# Mutating a nanobody against an HPr family phosphocarrier protein

The target was an HPr family phosphocarrier protein from Propionibacteriaceae: MMSRTVVVADPQGVHAMLVHELCQTADEYSSSVWILTQGNRSSLARAVELLALGIRSGTPVKVVADGIDEAEALAAVCALLEFAP

The starting nanobody, numbered sequentially rather than by an antibody scheme, was: QVQLVESGGGLVQAGDSLRLSCAASGRTDSILRMAWFRQAPGKEREFVAAILPKSGFPYYADSVRGRFTISKDNAKNTVNLRMNSLKSEDTAIYYCAAWVLGYDESLGEFVVNLYWGQGTQVTVSS

Backbone model:
């Protein structure tokens, strides 16, 4: 199990298009991936629940990955959150 | 390392169509995302479209949705951008970009690096 805290860079926060990209990217790995923020947890397997968190730009979020490819999954998901256009 | 080469740019008239291609070579199995960006004179580089290389799932900027189509040719490691109903505001240098997962030996961790092509000019005249 590995985790990393990143700050959401997208000016629109974790909006519907970003949620879709995060969930599709996480699905390419065998590891489970989820986000922790402000006492809430959402799996990247559950796009509607992730969108419902309403995560705003500049919010610190903890990304957690657990599985055989957890290092790769963690790096990929964190990059999408940190380096949004 | 990944290298990206764009092709297909040119001079066209408003309303025309054009097809851009981006050929990826090198460690293409580590590419997480490929995208097209563009930069008009005096403006910042802006997002156009992206595709997840394994699933083929596309996304678009609002300004091009419905007119542009991004697709992947799995056999050639090539991402295409078909641009229909071109407008003068589509005039720009179009860049291919790739997010590539790699292990950084000095950090001892996996990182994602962003690679850019050289760009291809698209000019849309009235």
């Amino acid at each position: 199990m590995m985790s990393r805290t990143v700050v959401v860079a997208d000016p629109q926060g974790v909006h519907a298009m970003l949620v879709h990209e995060l969930c599709q990217t996480a699905d390419e790995y065998s590891s489970s991936v989820w986000i922790l923020t402000q006492g809430n947890r959402s799996s990247l397997a559950r796009a509607v629940e992730l969108l419902a968190l309403g995560i705003r730009s500049g919010t610190p979020v903890k990304v957690v990955a657990d599985g055989i490819d957890e290092a790769e999954a963690l790096a990929a998901v964190c990059a999408l959150l940190e380096f949004a256009p | 390392q990944v290298q990206l080469v764009e092709s297909g740019g040119g001079l066209v008239q408003a309303g025309d169509s054009l097809r851009l291609s981006c050929a990826a070579s090198g460690r293409t199995d580590s590419i997480l995302r490929m995208a097209w960006f563009r930069q008009a004179p005096g403006k910042e580089r802006e997002f156009v479209a992206a595709i997840l290389p394994k699933s083929g799932f596309p996304y678009y900027a609002d300004s091009v949705r419905g007119r542009f189509t991004i697709s992947k040719d799995n056999a050639k490691n090539t991402v295409n951008l078909r641009m229909n109903s071109l407008k003068s505001e589509d005039t720009a240098i179009y860049y291919c970009a790739a997010w590539v997962l790699g292990y950084d030996e000095s950090l001892g961790e996996f990182v994602v690096n962003l690679y850019w092509g050289q760009g291809t000019q698209v000019t849309v005249s009235s």

All structures and binding changes were computational predictions, not measurements.

## Design 1: F57Q and Y59W

In the starting nanobody, the first reference, CDR2 residue Phe57 lay against target His20, and Tyr59 against target Met17 and Glu21. F57Q with Y59W left predicted binding about as it was, and neither was kept. Gln57 reached target Met17 and His20, while Trp59 retained the tyrosine's partners, suggesting some tolerance in this patch.

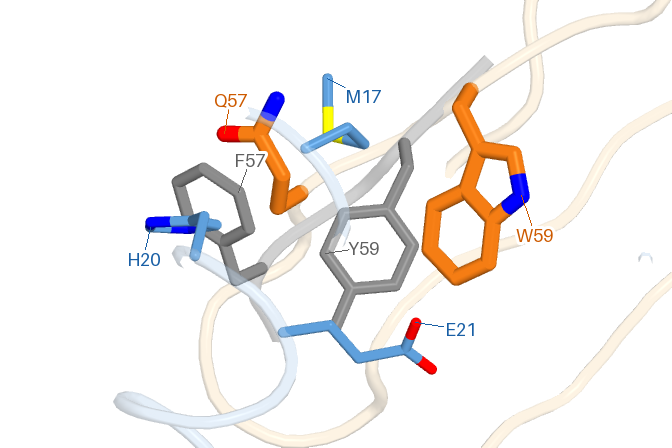
F57Q and Y59W beside target Met17, His20 and Glu21, with old side chains gray, new ones orange and target residues blue. Each close-up shows one of several predicted models, with close polar atoms joined by dashes; the text follows the consensus of the predictions, so the two can differ.

## Design 2: F57N, Y59M and F110Y

The same CDR2 pair was mutated along with CDR3's Phe110, which rested on target Ala71 and Glu72. This variant's predicted binding was on par with the reference, which stayed. The pose shifted: Asn57 met target Met17, Met59 met target Pro85, and binder Arg33 gained target Phe83. Tyr110 kept the phenylalanine's partners. The rearrangement may have offset the contacts lost.

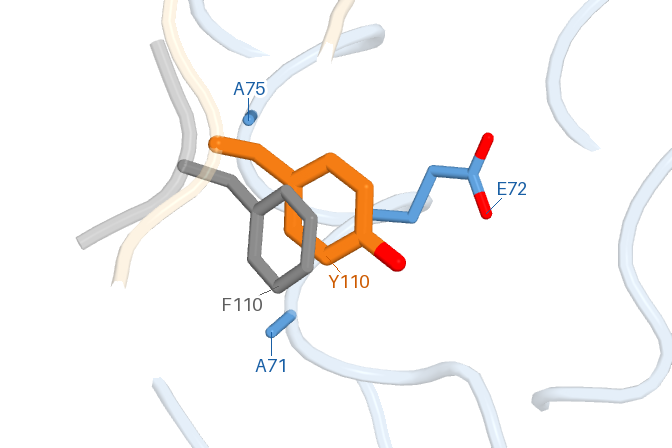
F110Y beside target Ala71, Glu72 and Ala75.

## Design 3: L32F, L52E and F110L

Binder Leu32 in CDR1 touched target Ala76, Leu52 in CDR2 touched target Gln24, and Phe110 covered target Ala71 and Glu72. These mutations produced weaker predicted binding and were dropped. The complex could not be modelled reliably. A glutamate near target Glu21 and Glu28 might have been repelled, but no mutation was isolated.

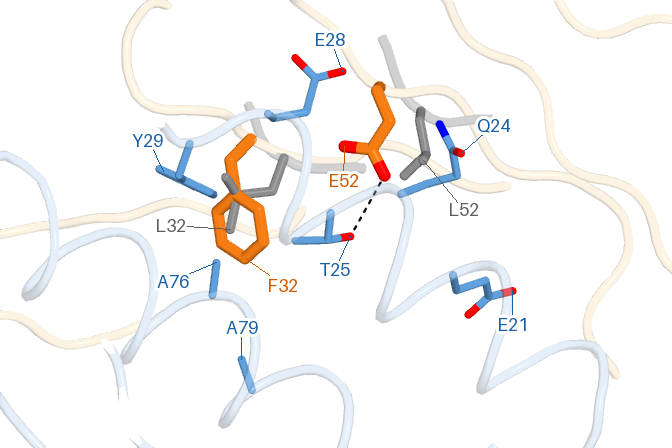
L52E and L32F near target Glu21, Gln24, Glu28 and Ala76.

## Design 4: L52R and V112Y

Binder Leu52 leaned on target Gln24, and CDR3's Val112 on target Ala79. Under L52R and V112Y, predicted affinity moved downward, so the reference stood. The binder's placement became uncertain. Both side chains grew considerably, and either could have crowded the target.

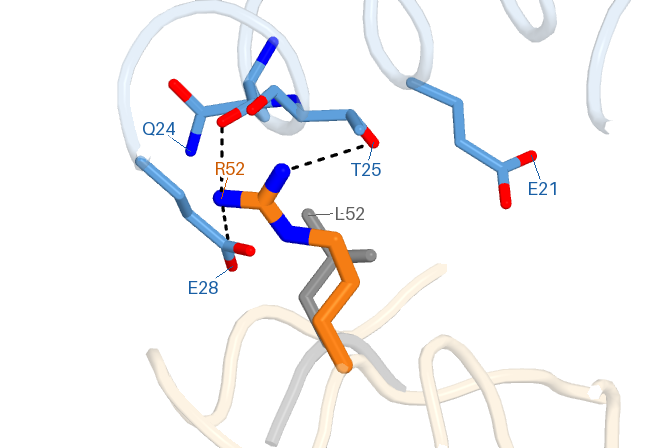
L52R near target Glu21, Gln24, Thr25 and Glu28.

## Design 5: L101R

Leu101 in CDR3 lay against target Glu72. When L101R was introduced, the predicted verdict was impaired binding, and leucine stayed. No dependable pose emerged. Arginine can pair with glutamate, but this site may have favored nonpolar packing along the glutamate's carbon chain.

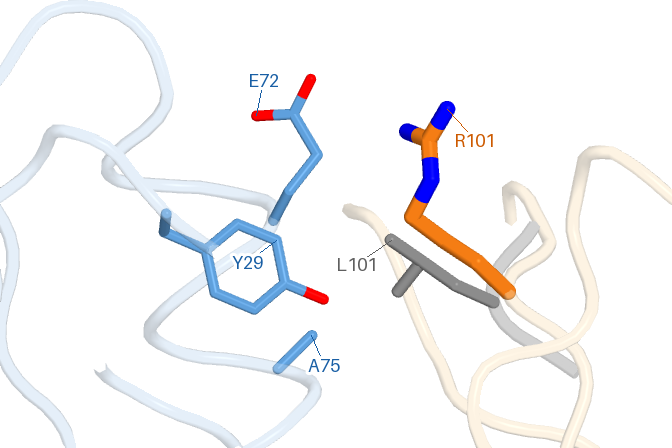
L101R, laid onto the earlier design's pose, near target Tyr29, Glu72 and Ala75.

## Design 6: V112I

Binder Val112 sat against target Ala79. With isoleucine swapped in, the nanobody ended up a weaker predicted binder, and valine was retained. The binding geometry was unresolved. Isoleucine adds only one carbon, so the fit against this helix was probably snug already.

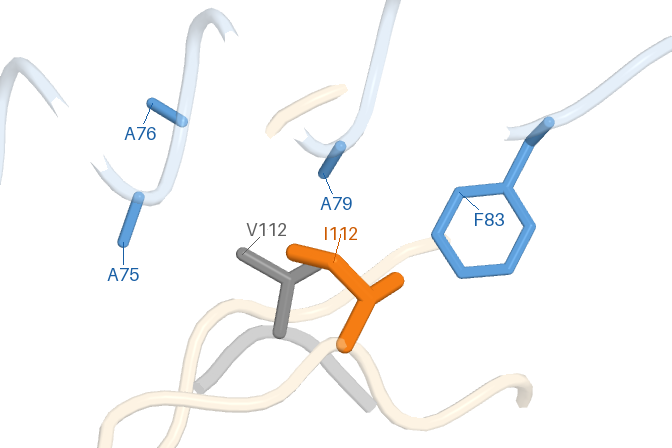
V112I near target Ala75, Ala76, Ala79 and Phe83.

## Design 7: L52N

Binder Leu52 made its contact with target Gln24. L52N strengthened predicted binding, and this design became the reference. Asn52 formed a hydrogen bond to target Glu28. A small, neutral amide plausibly suited this polar, acidic helix face better than a hydrocarbon did.

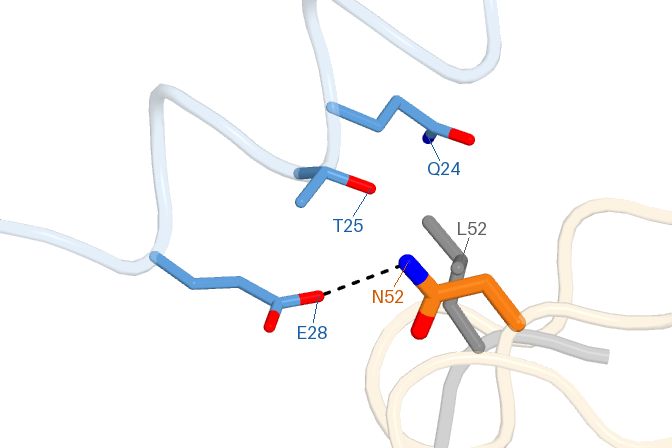
L52N beside target Gln24, Thr25 and Glu28.

## Design 8: L32W, K54H and Y59I

Binder Leu32 touched target Ala76, and CDR2's Lys54 formed a salt bridge with target Glu28. Binder Tyr59 lay on target Met17 and Glu21, hydrogen-bonding to the latter. This variant's predicted binding was far weaker than the reference's, and it was discarded. No trustworthy complex was obtained. Added bulk, lost charge and a lost hydroxyl could each have contributed.

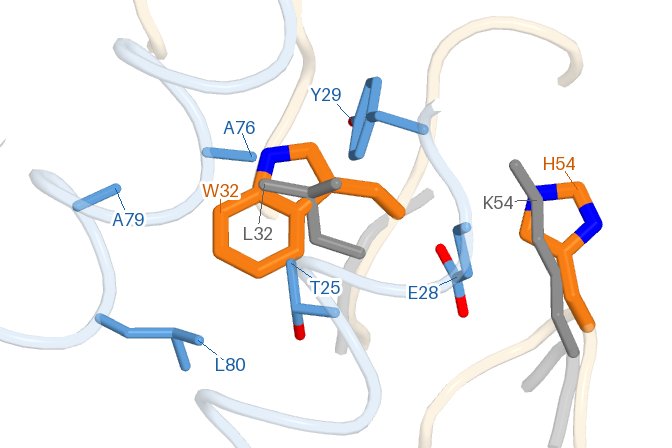
L32W and K54H near target Glu28, Tyr29, Ala76 and Leu80.

## Design 9: S55L

Ser55 in CDR2 only grazed target Gln24. S55L produced essentially unaltered predicted binding and was not adopted here. Leu55 settled against target Glu21 and Gln24, binder Asn52 switched its hydrogen bond from target Glu28 to Glu21, and binder Arg33 reached target Phe83. Binder Phe37 and Val112 lost target Pro85 and Phe83, respectively, so gains and losses may have cancelled.

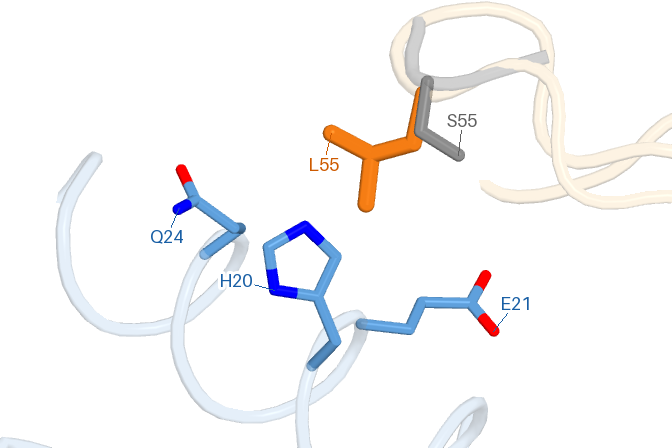
S55L, with the old binder laid onto the new pose, beside target His20, Glu21 and Gln24.

## Design 10: K54S and L101V

Binder Lys54 paired with target Glu28, and binder Leu101 rested on target Glu72. Under K54S and L101V, predicted affinity fell steeply, and both were rejected. The model gave no reliable arrangement. Serine could not keep the salt bridge and valine had less reach, though their effects were not separated.

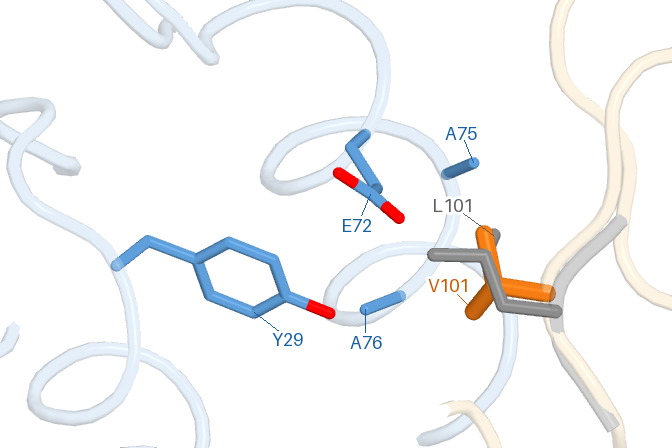
L101V near target Tyr29, Glu72, Ala75 and Ala76.

## Design 11: N52V

Binder Asn52 donated a hydrogen bond to target Glu28. With N52V introduced, the predicted verdict was impairment, so asparagine remained. The pose was uncertain. Valine is similar in size but nonpolar, which supported the inference that polarity mattered here.

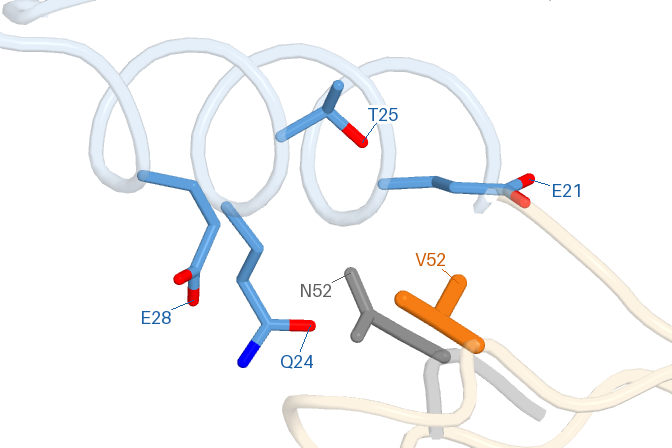
N52V near target Glu21, Gln24, Thr25 and Glu28.

## Design 12: S30G

Ser30 in CDR1 had no lasting contact with the target. With glycine swapped in, the nanobody was predicted to bind much like the reference, which was retained. Gly30 made no steady contact either. Binder Asn52 lost its hydrogen bond to target Glu28, suggesting that this particular bond was not essential.

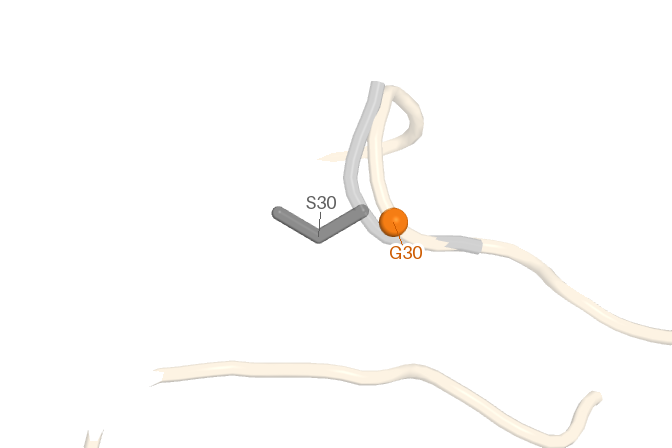
S30G, with no target residue close enough to be drawn.

## Design 13: R33K, M34V and S55L

In CDR1, Arg33 formed a salt bridge with target Glu21, while Met34 made no steady target contact. Binder Ser55 brushed target Gln24. Together, these mutations strengthened predicted binding and joined L52N in a new reference.

Lys33 kept the salt bridge and packed against target Phe83, as binder Ala50 now did. Leu55 lay on target Gln24, and Val34 stayed out of contact. Binder Asn52 moved its hydrogen bond to target Glu21, which binder Phe57 also reached, while binder Phe37 and Val112 lost target Pro85 and Phe83. Since S55L alone had changed little, the gain probably needed at least one of the other mutations.

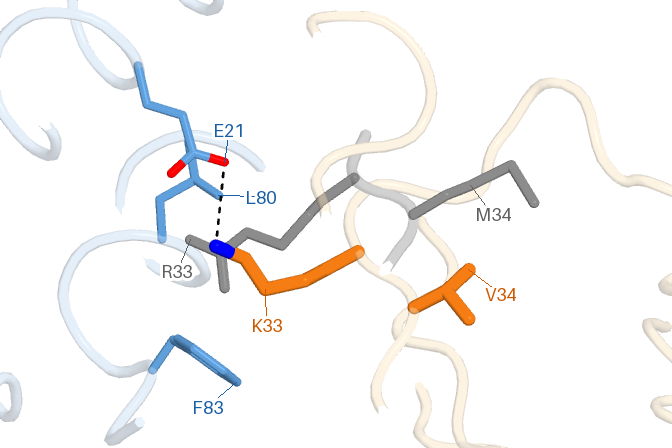
R33K and M34V near target Glu21, Leu80 and Phe83.

## Design 14: F57L, Y59F and F110L

Binder Phe57 now covered target Met17, His20 and Glu21. Binder Tyr59 hydrogen-bonded to target Glu21 and touched Pro85, and binder Phe110 lay on target Ala71 and Glu72. This variant's predicted binding was much weaker than the reference's, and it was set aside. Its position on the target was unresolved. Losing aromatic rings and a hydroxyl together may have cost both packing and hydrogen bonding.

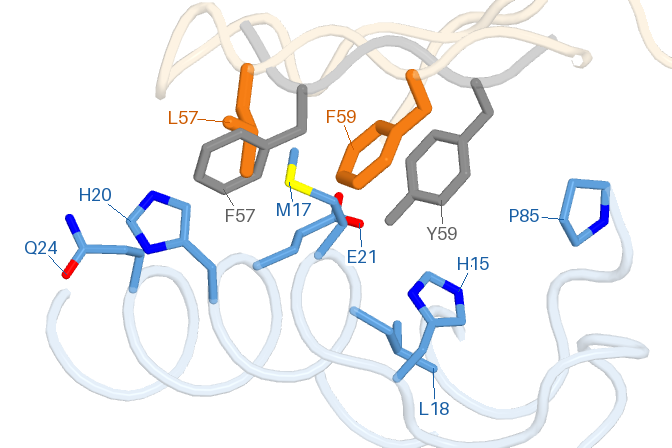
F57L and Y59F near target Met17, His20, Glu21 and Pro85.

## Design 15: L55A and F110Y

Binder Leu55 contacted target Gln24, and binder Phe110 contacted target Ala71 and Glu72. The pair produced far weaker predicted binding and was dropped. Ala55 still touched target Gln24, and Tyr110 even added a hydrogen bond to target Glu72. However, binder Lys33 and Ala50 left target Phe83, and binder Asn52 lost its bond to target Glu21. These losses apparently outweighed the new bond, though neither mutation could be singled out.

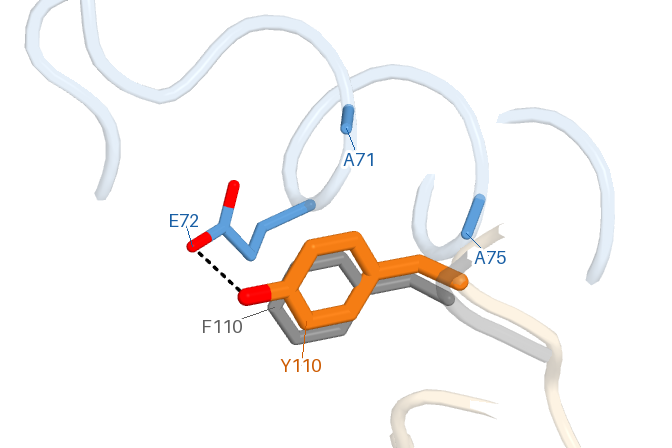
F110Y beside target Ala71, Glu72 and Ala75.

## Design 16: K33R and N52L

Binder Lys33 and Asn52 both engaged target Glu21, through a salt bridge and a hydrogen bond, and Lys33 also touched target Phe83. Under these reversions, predicted affinity dropped sharply, so the reference held. Arg33 kept the salt bridge but lost target Phe83, and Leu52 touched target Glu21 without hydrogen bonding. Binder Ala50 and Phe57 lost target Phe83 and Glu21, respectively. The lysine and asparagine together seemed to support the surrounding packing.

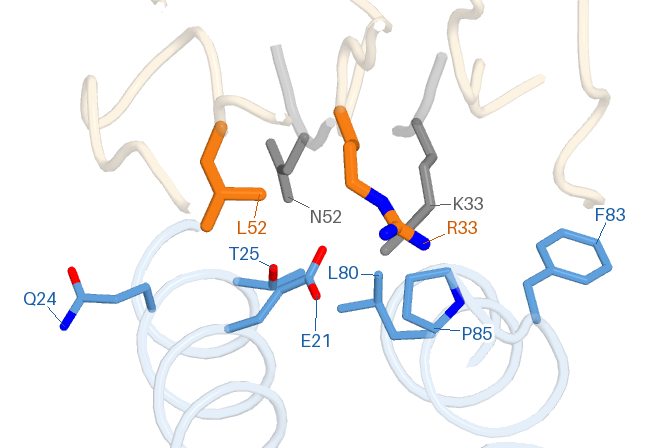
K33R and N52L near target Glu21, Gln24 and Phe83.

## Design 17: F57S

Binder Phe57 spread across target Met17, His20 and Glu21. Once F57S was introduced, the predicted verdict was impaired binding, and phenylalanine stayed. Ser57 scarcely reached target His20, and binder Ala50 lost target Phe83. Glutamine and asparagine had been tolerated in earlier combinations, so serine's short reach was a likelier cause than its polarity.

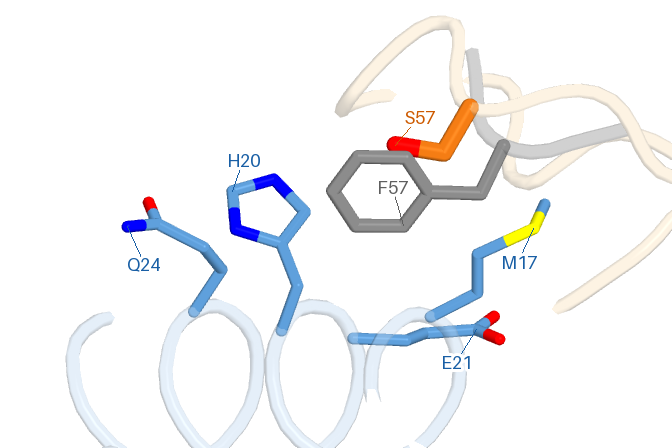
F57S near target Met17, His20, Glu21 and Gln24.

## Design 18: S30G and P58I

Neither Ser30 in CDR1 nor Pro58 in CDR2 made steady contact with the target. With both mutations swapped in, the nanobody ended up a far stronger predicted binder and became the reference. Gly30 remained out of contact and Ile58 only skimmed target Met17, so their own contacts did not explain the gain. Replacing proline may have let its neighbors Phe57 and Tyr59 settle better. S30G alone had changed little on an earlier reference, but P58I was never tested alone.

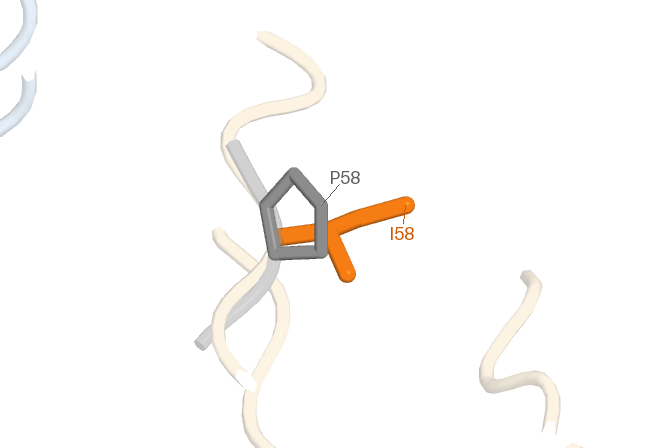
P58I, with no target residue close enough to be drawn.

## The final design

Design 18 was the best overall, with a confidently modelled interface and far stronger predicted binding than the start. It carried S30G, R33K, M34V, L52N, S55L and P58I: QVQLVESGGGLVQAGDSLRLSCAASGRTDGILKVAWFRQAPGKEREFVAAINPKLGFIYYADSVRGRFTISKDNAKNTVNLRMNSLKSEDTAIYYCAAWVLGYDESLGEFVVNLYWGQGTQVTVSS

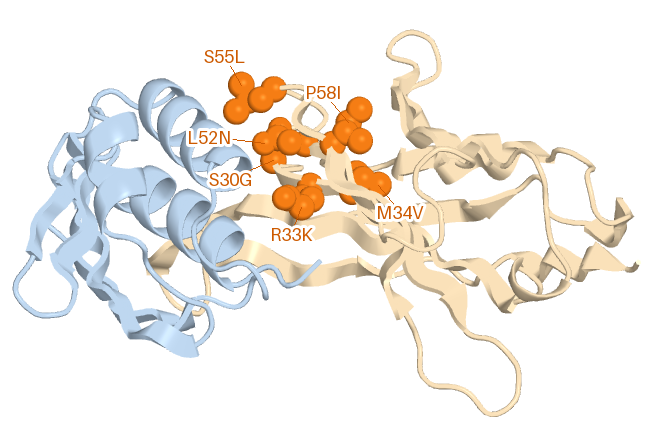
The final complex, with the target pale blue, the binder pale orange and side chains that differ from the start as orange spheres.

## What the predictions favored

The target's acidic helix face favored positive charges and hydrogen-bond donors. Target Glu21 took a salt bridge from binder Lys33 and hydrogen bonds from binder Asn52 and Tyr59, while target Glu28 paired with binder Lys54. At binder position 52, a small amide outperformed both leucine and valine.

Nonpolar packing surrounded these polar contacts. Binder Phe57 covered target Met17, His20, Glu21 and Gln24, and binder Leu55 lay along target Gln24, Thr25 and Glu28. Target Phe83 was surrounded by binder Lys33, Phe47, Ala50 and Trp99. Along the target helix from Ala71 to Ala79, the predictions favored keeping the binder's hydrophobic Leu32, Leu101, Phe110 and Val112. They also favored binder Gly30 and Ile58 together, although these made almost no direct contact.

The predictions argued against arginine at binder position 101, extra bulk at 112, a very short side chain at 57, and nonpolar residues at 52. Enlarging binder Leu32 or removing the charge of Lys54 also accompanied weaker predicted binding, though only in combinations. A new hydrogen bond was no guarantee of improvement when the contacts around target Glu21 and Phe83 loosened.